The target is a phosphoribosyl transferase domain protein from Fulvivirga imtechensis, and the sequence here may be just one domain of it. The site combines an exposed stretch of beta strand with neighboring helices and loops. The binder is a 124-residue nanobody, numbered sequentially along its chain rather than by an antibody scheme.

Target sequence: MEYAFPEGELKIPEKPSALIILCLGDGDSRFCPRMHFITQHLQRRGFATFIFDMLSREESKIYSFNPELAAQKLVRVTQSLAKFHDLKHLPVGYFGTSNGTAVALTAASVLKTKVSTVISCSGAPALAIDHLHLINIPVLLLAGQYNSPVVTANRQTLHNLSGSKNLAVILPGVSDLFAEGKTLEQVTDISGDWFSKNLPVKKAAKHRRLKLPA

Starting nanobody: QVQLVESGGGLVQPGGSLRLSCAASGFTISDYSMGWFRQDPGKEREFVAALADIGSITAYADSVKGRFTISRDNAKNTLYLQMNNPKPEDTAVYYCARSRLVVNYRNPSFVDYWGQGTQVTVSS

Structure prediction before any mutation:
Amino acid sequence: MEYAFPEGELKIPEKPSALIILCLGDGDSRFCPRMHFITQHLQRRGFATFIFDMLSREESKIYSFNPELAAQKLVRVTQSLAKFHDLKHLPVGYFGTSNGTAVALTAASVLKTKVSTVISCSGAPALAIDHLHLINIPVLLLAGQYNSPVVTANRQTLHNLSGSKNLAVILPGVSDLFAEGKTLEQVTDISGDWFSKNLPVKKAAKHRRLKLPA
Amino acid sequence: QVQLVESGGGLVQPGGSLRLSCAASGFTISDYSMGWFRQDPGKEREFVAALADIGSITAYADSVKGRFTISRDNAKNTLYLQMNNPKPEDTAVYYCARSRLVVNYRNPSFVDYWGQGTQVTVSS
Repeated sequence: MEYAFPEGELKIPEKPSALIILCLGDGDSRFCPRMHFITQHLQRRGFATFIFDMLSREESKIYSFNPELAAQKLVRVTQSLAKFHDLKHLPVGYFGTSNGTAVALTAASVLKTKVSTVISCSGAPALAIDHLHLINIPVLLLAGQYNSPVVTANRQTLHNLSGSKNLAVILPGVSDLFAEGKTLEQVTDISGDWFSKNLPVKKAAKHRRLKLPA
Repeated sequence: QVQLVESGGGLVQPGGSLRLSCAASGFTISDYSMGWFRQDPGKEREFVAALADIGSITAYADSVKGRFTISRDNAKNTLYLQMNNPKPEDTAVYYCARSRLVVNYRNPSFVDYWGQGTQVTVSS
């Protein structure tokens, strides 16, 4: 079943175990193949996904980005999706990119009990610095080694987060987490493993290939 | 209380094998990046190997690739280092390490807990 919102795409697999909301910032698009690769992987894990851009390309040319207003929008999107029959009572995870990372962290600080985990992917989590002490849920911080500003920001964010299960991953030899060949696969696997671990889901415990003896 | 307790060190002949263990308590090893470092007296601790559960990440120092294998048993909350074909240059005190940062594995400053260390001596 597919639901359309004005600014995003909702995909619901059969018997979803959780909802992942992908909050994309500047330079990323819900229409690009690399985002589709990530959302398909998450859907195969049994997650419903909602992916959206904070501002359209045209809107970003006209309006200044405001992280507090964007976080209020994400809170409203989260609450609206929770009203859908197929999605109510599901745990929620956030996946933020670029300036969408600070938006995801800020919204998570407000929604506390509704959001179970956040992935900050190659972003600017320091823009959420005033909210970090309110975040007690697991946070994953991803960066490429050659993106020194993001690496520095992620280390500082890791230090300032209150929770006990936060992790930072810096991929060696990588500048753009989404532009490298095998890097996209690694980012996708890490992200999927993180959500499977930190969303309270009824994950299938068996491997499909165990049913196909040689 | 977080504890890391290494065992399995000792004397080994060149070309032999040795397995180090690190029993962890007070936390779950699959929630962290876990690794092994080693140290000669008067020198800085040197990266040997590390792993993280998410993404099945492993890394090795060039000097031990193909000879050493890092692994874990999550049910026993224990980290291992299998040392095959050890050389006299591998003689050191080996330390188990925990980190929240899966980063440049040569930098010991990112380790938040160290074990007490176990001596490995490879006879010349």

In the starting model, the nanobody's CDR3 loop runs along the target strand at Ala168 to Ile170. CDR2 faces the helix carrying the target's Ile190 and Trp194, and CDR1 meets the target's Lys165 and Lys197. Every structure and outcome here comes from computation, not experiment. Each round makes one or more swaps in the incumbent, the best design so far, and compares the result with it.

Problem: The binder's Leu101, in CDR3, rests against the target's Ala168. Should we worry that Leu101Met will wreck binding?

Solution: No, predicted binding stays about the same. Met101 keeps the Ala168 contact and also reaches the target's Leu158. One sizable greasy side chain can apparently stand in for another here, but the extra reach brings no clear gain, so the incumbent stays.

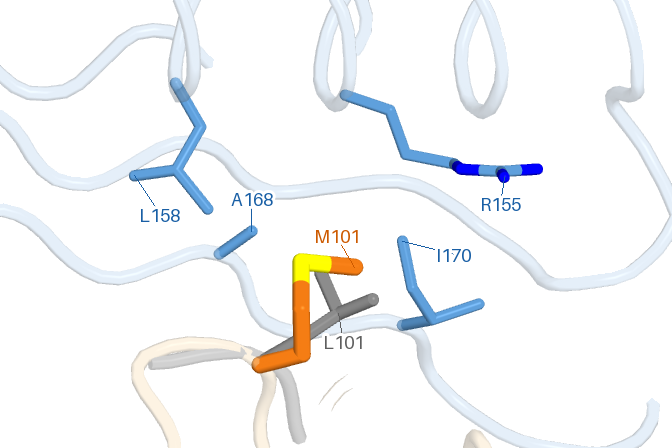
Leu101Met near the target's Arg155, Leu158, Ala168 and Ile170, with the old side chain in gray, the new one in orange and target residues in blue. Dashes in these pictures mark polar contacts in a single prediction; only those that persist from model to model count as bonds in the text.

Problem: Ser33, in the binder's CDR1, only grazes the target's Leu167. What does Ser33Leu do to binding?

Solution: It badly impairs predicted binding and is dropped. The variant has no reliable bound arrangement, so there are no new contacts to read. Serine's faint contact explains little, though leucine may be too bulky for this spot in the nanobody.

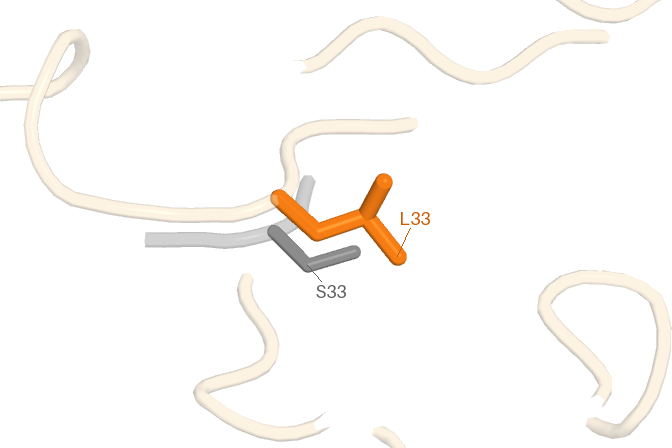
Ser33Leu, with no target residue close enough to be drawn.

Problem: The binder's Asp31 lies against the target's Lys165 and forms a salt bridge with Lys197, while Ser33 brushes Leu167. Does Asp31Phe + Ser33Thr sacrifice binding strength?

Solution: Yes, a great deal of predicted strength goes, and no convincing complex forms in the model. Removing a negative charge from beside the target's lysines is a plausible cause, but the added bulk of Thr33 could also be responsible.

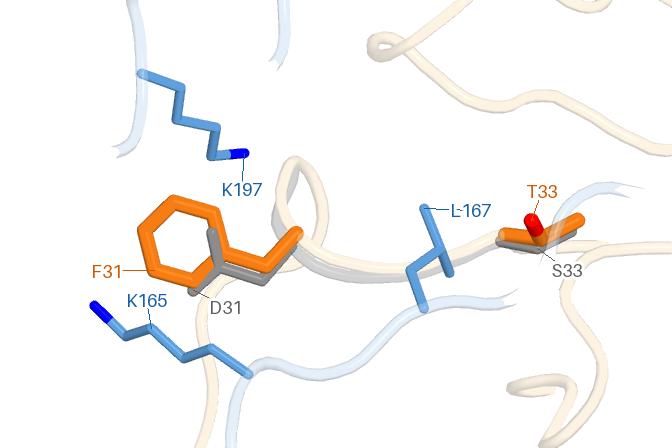
Asp31Phe + Ser33Thr laid onto the earlier design's pose, with the target's Lys165, Leu167 and Lys197.

Problem: Ile54, in the binder's CDR2, nestles among the target's Leu140, Leu167, Ile190, Asp193 and Trp194. Does Ile54Thr hurt or help?

Solution: It is predicted to hurt severely, leaving the nanobody without a dependable placement. Threonine branches like isoleucine but is smaller and carries a hydroxyl. That probably suits this mostly oily pocket poorly, since burying a polar group is costly unless it finds a partner.

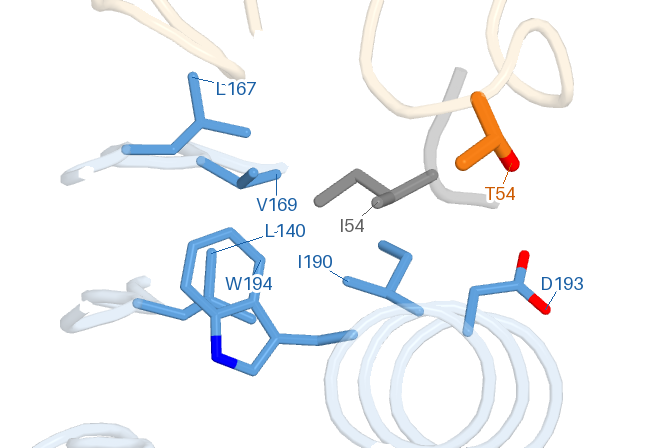
Ile54Thr laid onto the earlier design's pose, with the target's Leu140, Leu167, Val169, Ile190, Asp193 and Trp194.

Problem: Next to the pocket-filling Ile54, the binder's Asp53 makes only glancing contact with the target's Asp193 and Lys197. Is Asp53Gly + Ile54Val an upgrade?

Solution: No, it is a steep predicted downgrade, with no trustworthy binding mode. Valine is one carbon short of isoleucine and may leave a gap, while glycine removes a charge and could loosen the loop. This round cannot separate the two effects.

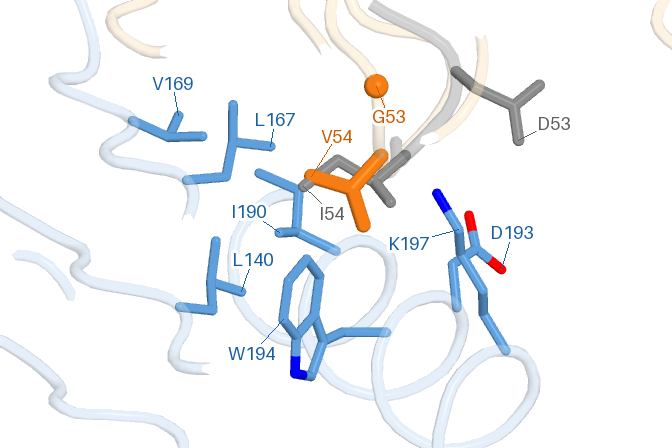
Asp53Gly + Ile54Val with the target's Leu140, Leu167, Val169, Ile190, Asp193, Trp194 and Lys197.

Problem: The binder's Ile54 sits in the hollow between the target's Leu167 and Trp194. How is binding affected by Ile54Phe?

Solution: Very negatively, according to the model, which cannot settle on a complex. Phenylalanine is hydrophobic too, but it is larger, flat and rigid. Taken with the threonine result, this suggests that the pocket cares about shape as well as greasiness.

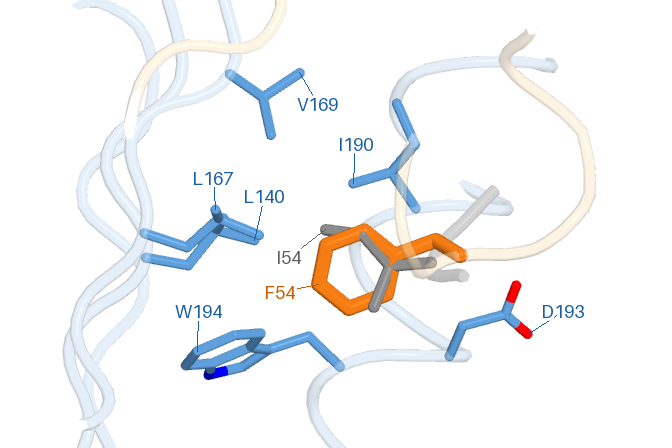
Ile54Phe with the target's Leu140, Leu167, Val169, Ile190, Asp193 and Trp194.

Problem: The binder's Val103 leans on the target's Ile170, and Ile54 occupies the pocket bordered by Asp193. Is there reason to fear Ile54Arg + Val103Asp?

Solution: Yes, binding is predicted to worsen drastically, and no credible pose emerges. Both swaps put a charge against a nonpolar surface. Arginine could in principle pair with the target's Asp193, but nothing here shows that, and neither swap can be blamed alone.

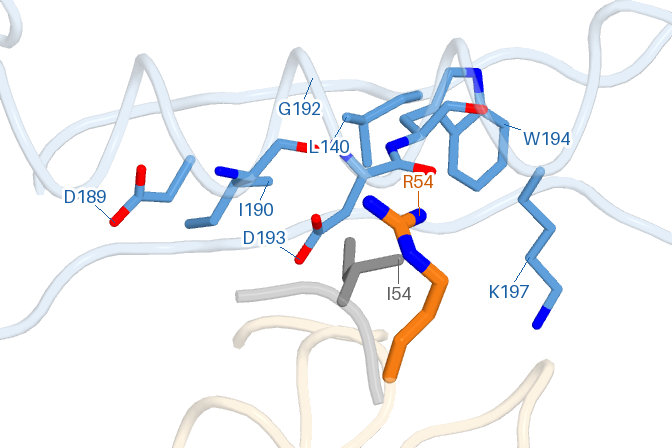
Ile54Arg laid onto the earlier design's pose, with the target's Leu140, Asp189, Ile190, Gly192, Asp193, Trp194 and Lys197.

Problem: The binder's Leu101 touches the target's Ala168. Its neighbor Val102 lies against Val169 and makes backbone hydrogen bonds with the target's Ala168 and Ile170. What does Leu101Gly + Val102Ile do?

Solution: It greatly weakens predicted binding, and the docking becomes uncertain. This part of CDR3 pairs with the target like an added beta strand. Glycine removes a packing side chain and tends to destabilize strands, so it is the likelier suspect, though isoleucine is not cleared.

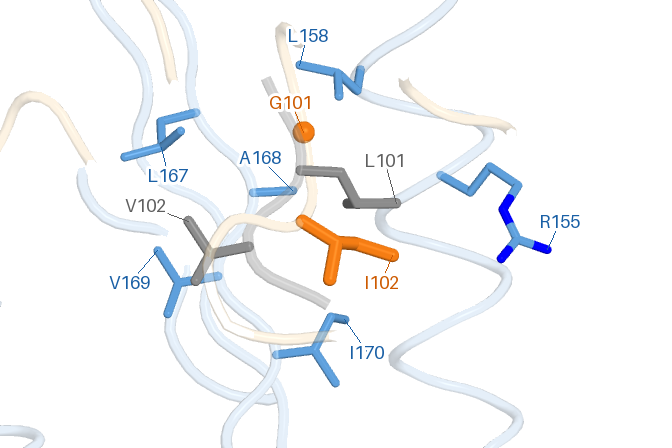
Leu101Gly + Val102Ile with the target's Arg155, Leu158, Leu167, Ala168, Val169 and Ile170.

Problem: The binder's Asp31 pairs with the target's Lys197 and touches Lys165, while Ile54 fills the pocket by Trp194. Does Asp31Glu + Ile54Arg cost binding strength?

Solution: Yes, the predicted cost is heavy, with no well-defined complex. Glutamate at least preserves the charge, whereas arginine puts a long, charged chain into an oily hollow. Arg54 seems the likelier culprit, but it has only been tried alongside other swaps.

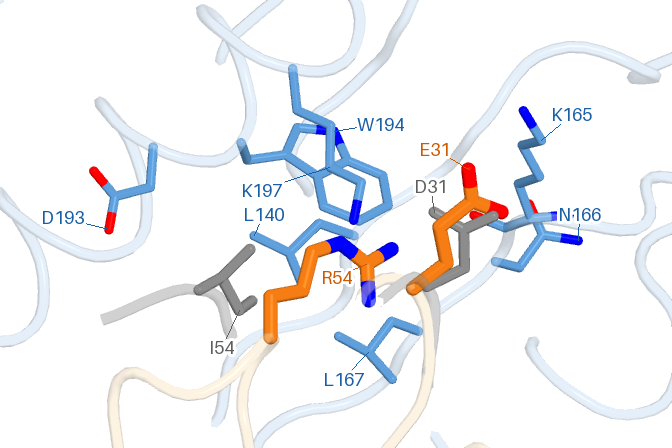
Asp31Glu + Ile54Arg laid onto the earlier design's pose, with the target's Leu140, Lys165, Asn166, Leu167, Asp193, Trp194 and Lys197.

Problem: Val103, just past the strand-pairing residues of the binder's CDR3, presses on the target's Ile170. Does Val103Gly help or hurt?

Solution: It helps predicted binding, and this variant becomes the incumbent. Gly103 hardly meets Ile170, so direct contact does not explain the gain. Glycine may let the loop turn more comfortably as it leaves the strand. In the new model, the binder's Leu101 touches Ile170 as well as Ala168.

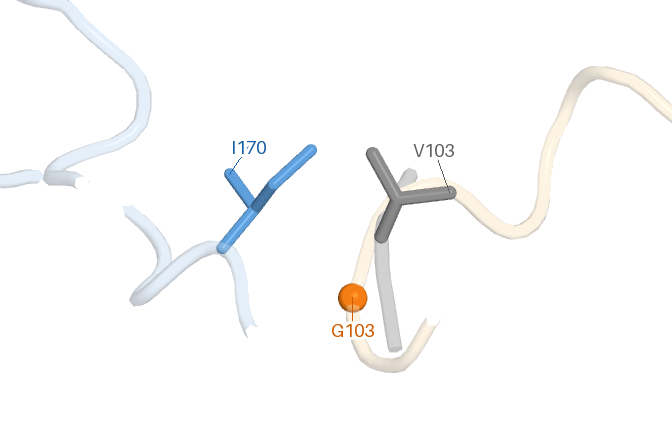
Val103Gly beside the target's Ile170.

Problem: With Gly103 carried forward, the binder's Ser33 still skims the target's Leu167, and Phe110 in CDR3 lies against the target's Arg155. Is Ser33Ala + Phe110Asp an upgrade?

Solution: No, the prediction makes it a sidegrade, and the incumbent stays. Ala33 remains at the fringe of Leu167, while Asp110 forms a salt bridge with Arg155. Arginine can partner either an aromatic ring or an acid, so this may be an even trade, although the two swaps could also offset each other.

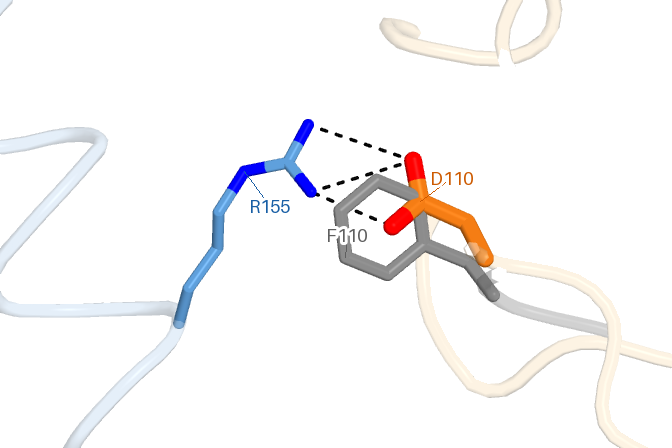
Phe110Asp beside the target's Arg155.

Problem: In the current incumbent, the binder's Asp53 forms a salt bridge with the target's Lys197. How does Asp53Ser affect binding?

Solution: Negatively: predicted binding is plainly worse, and the swap is dropped. Ser53 makes no consistent contact with the target, and the backbone hydrogen bond from the binder's Gly55 to the target's Asp193 also disappears. The aspartate probably both supplies a charge pair and helps hold CDR2 in position.

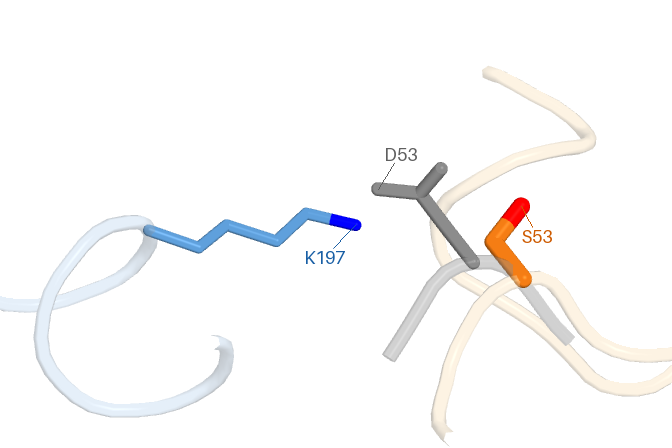
Asp53Ser beside the target's Lys197.

Problem: The binder's Leu101 now touches the target's Ala168 and Ile170, and Val102 still pairs with that strand beside Val169. Should we worry about Leu101Gly + Val102Ile with Gly103 in place?

Solution: Yes, predicted binding again falls sharply, with no reliable pose. Whatever Gly103 contributes does not rescue this pair. Glycines on both sides of residue 102 may leave the segment too floppy.

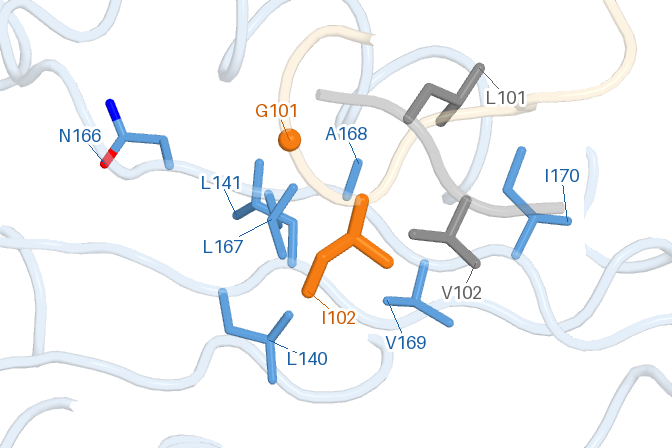
Leu101Gly + Val102Ile laid onto the earlier design's pose, with the target's Leu140, Leu141, Asn166, Leu167, Ala168, Val169 and Ile170.

Problem: The binder's Leu101 covers the target's Ala168 and Ile170. What does Leu101Gly do on its own?

Solution: It severely impairs predicted binding, and the model again finds no secure placement. This swap is therefore enough to do the damage without Ile102. Since methionine was tolerated, position 101 seems to need a substantial nonpolar side chain, even though glycine is welcome two residues along.

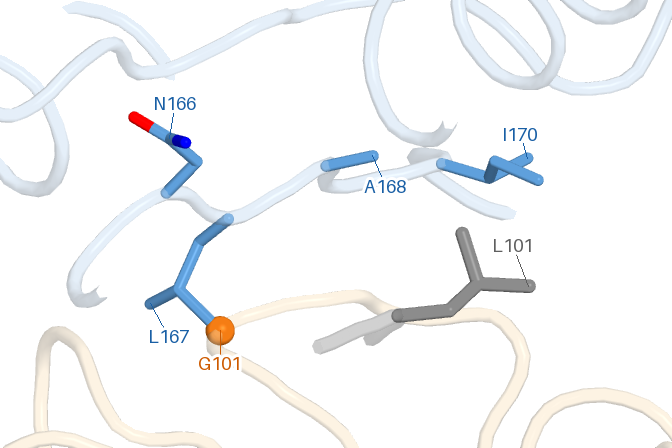
Leu101Gly laid onto the earlier design's pose, with the target's Asn166, Leu167, Ala168 and Ile170.

Problem: In this incumbent, the binder's Asp31 makes its salt bridge with the target's Lys165, and Val102 sits against Val169. Does Asp31Tyr + Val102Ile give up binding strength?

Solution: Yes, predicted strength drops a long way, and no believable complex remains. Tyrosine cannot replace the charge pair, which echoes the round with phenylalanine at 31. But Ile102 has also appeared only in poor variants, never alone, so the cause stays open.

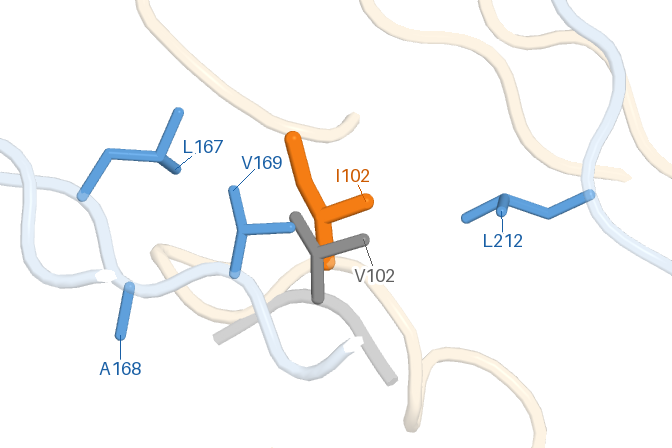
Val102Ile with the target's Leu167, Ala168, Val169 and Leu212.

Problem: Ser56, in the binder's CDR2, just brushes the target's Asp193. Val102 bonds through its backbone to the target's Ala168 and Ile170 and touches Val169. Does Ser56His + Val102Phe hurt or help?

Solution: It helps greatly in the prediction and gives us a new incumbent. His56 is still only marginally in touch with Asp193, and Phe102 keeps the same partners as valine. The binder's Ile57 gains a contact with the target's Gln186. These small differences hardly explain so large a gain. The ring may cover the strand more fully, but neither swap can claim the credit alone.

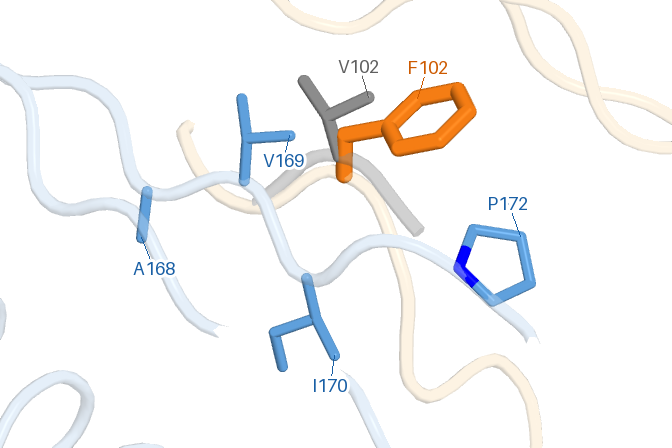
Val102Phe with the target's Ala168, Val169, Ile170 and Pro172.

Problem: The binder's Asp31 pairs with the target's Lys165, and Phe102 lies along the target strand at Val169. With His56 retained, is Asp31Glu + Phe102Val an upgrade?

Solution: No, it is a large predicted downgrade, and the incumbent stays. Glu31 keeps the salt bridge and Val102 keeps the strand contacts, yet things shift elsewhere. The binder's Ser30 loses a hydrogen bond to the target's Lys197, and Ile54 gives up the target's Asp193 and Trp194 while picking up Val169. Phe102 may help seat the whole nanobody, or the longer Glu31 may nudge it out of place.

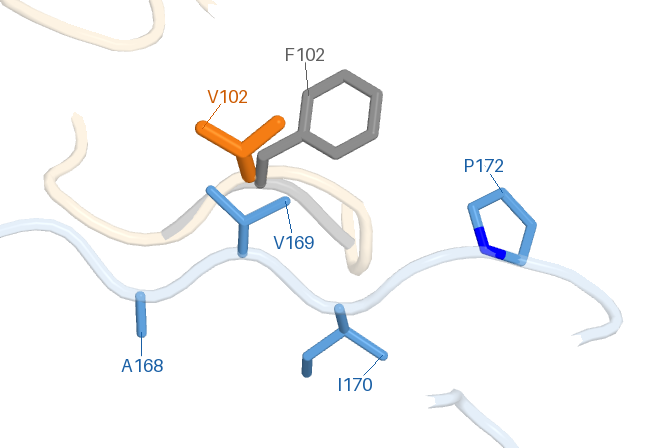
Phe102Val with the target's Ala168, Val169, Ile170 and Pro172.

The best design overall carries Ser56His + Val102Phe + Val103Gly. It is predicted to bind far better than the starting nanobody, and its interface is modelled with confidence.

Final nanobody: QVQLVESGGGLVQPGGSLRLSCAASGFTISDYSMGWFRQDPGKEREFVAALADIGHITAYADSVKGRFTISRDNAKNTLYLQMNNPKPEDTAVYYCARSRLFGNYRNPSFVDYWGQGTQVTVSS

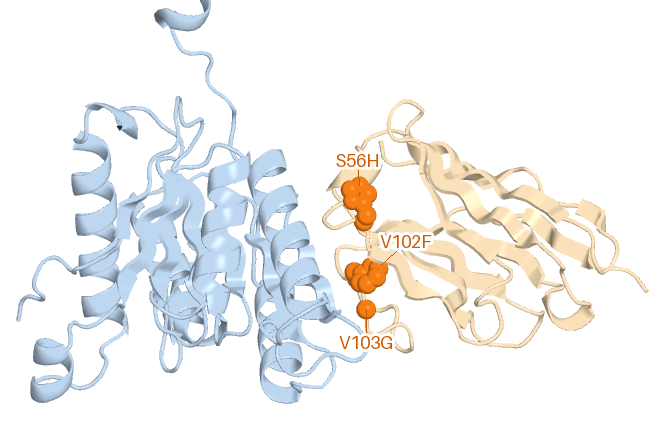
The whole final complex, with the target in pale blue, the binder in pale orange and the side chains that differ from the start as orange spheres.

So what does this target want? The predictions favor a binder with a well-fitted hydrophobic anchor and a paired strand. The anchor is the binder's Ile54, in the pocket formed by the target's Leu140, Leu167, Ile190 and Trp194. The strand runs from the binder's Arg100 to Phe102, whose backbones bond to the target's Ala168 and Ile170. Along it, the predictions favor leucine or methionine at 101, followed by glycine at 103. Phenylalanine is the best-supported choice at 102, though it was only tested with other changes.

Around that core, the models favor acids facing the target's lysines: the binder's Asp53 for Lys197 and, less certainly, Asp31 for Lys165. The binder's position 110 appears to accept either phenylalanine or aspartate opposite the target's Arg155, and position 33 seems best kept small. The changes to avoid, on these predictions, are glycine at 101, leucine at 33, loss of the acid at 53, and any smaller, bulkier or polar substitute of the kinds tried for Ile54.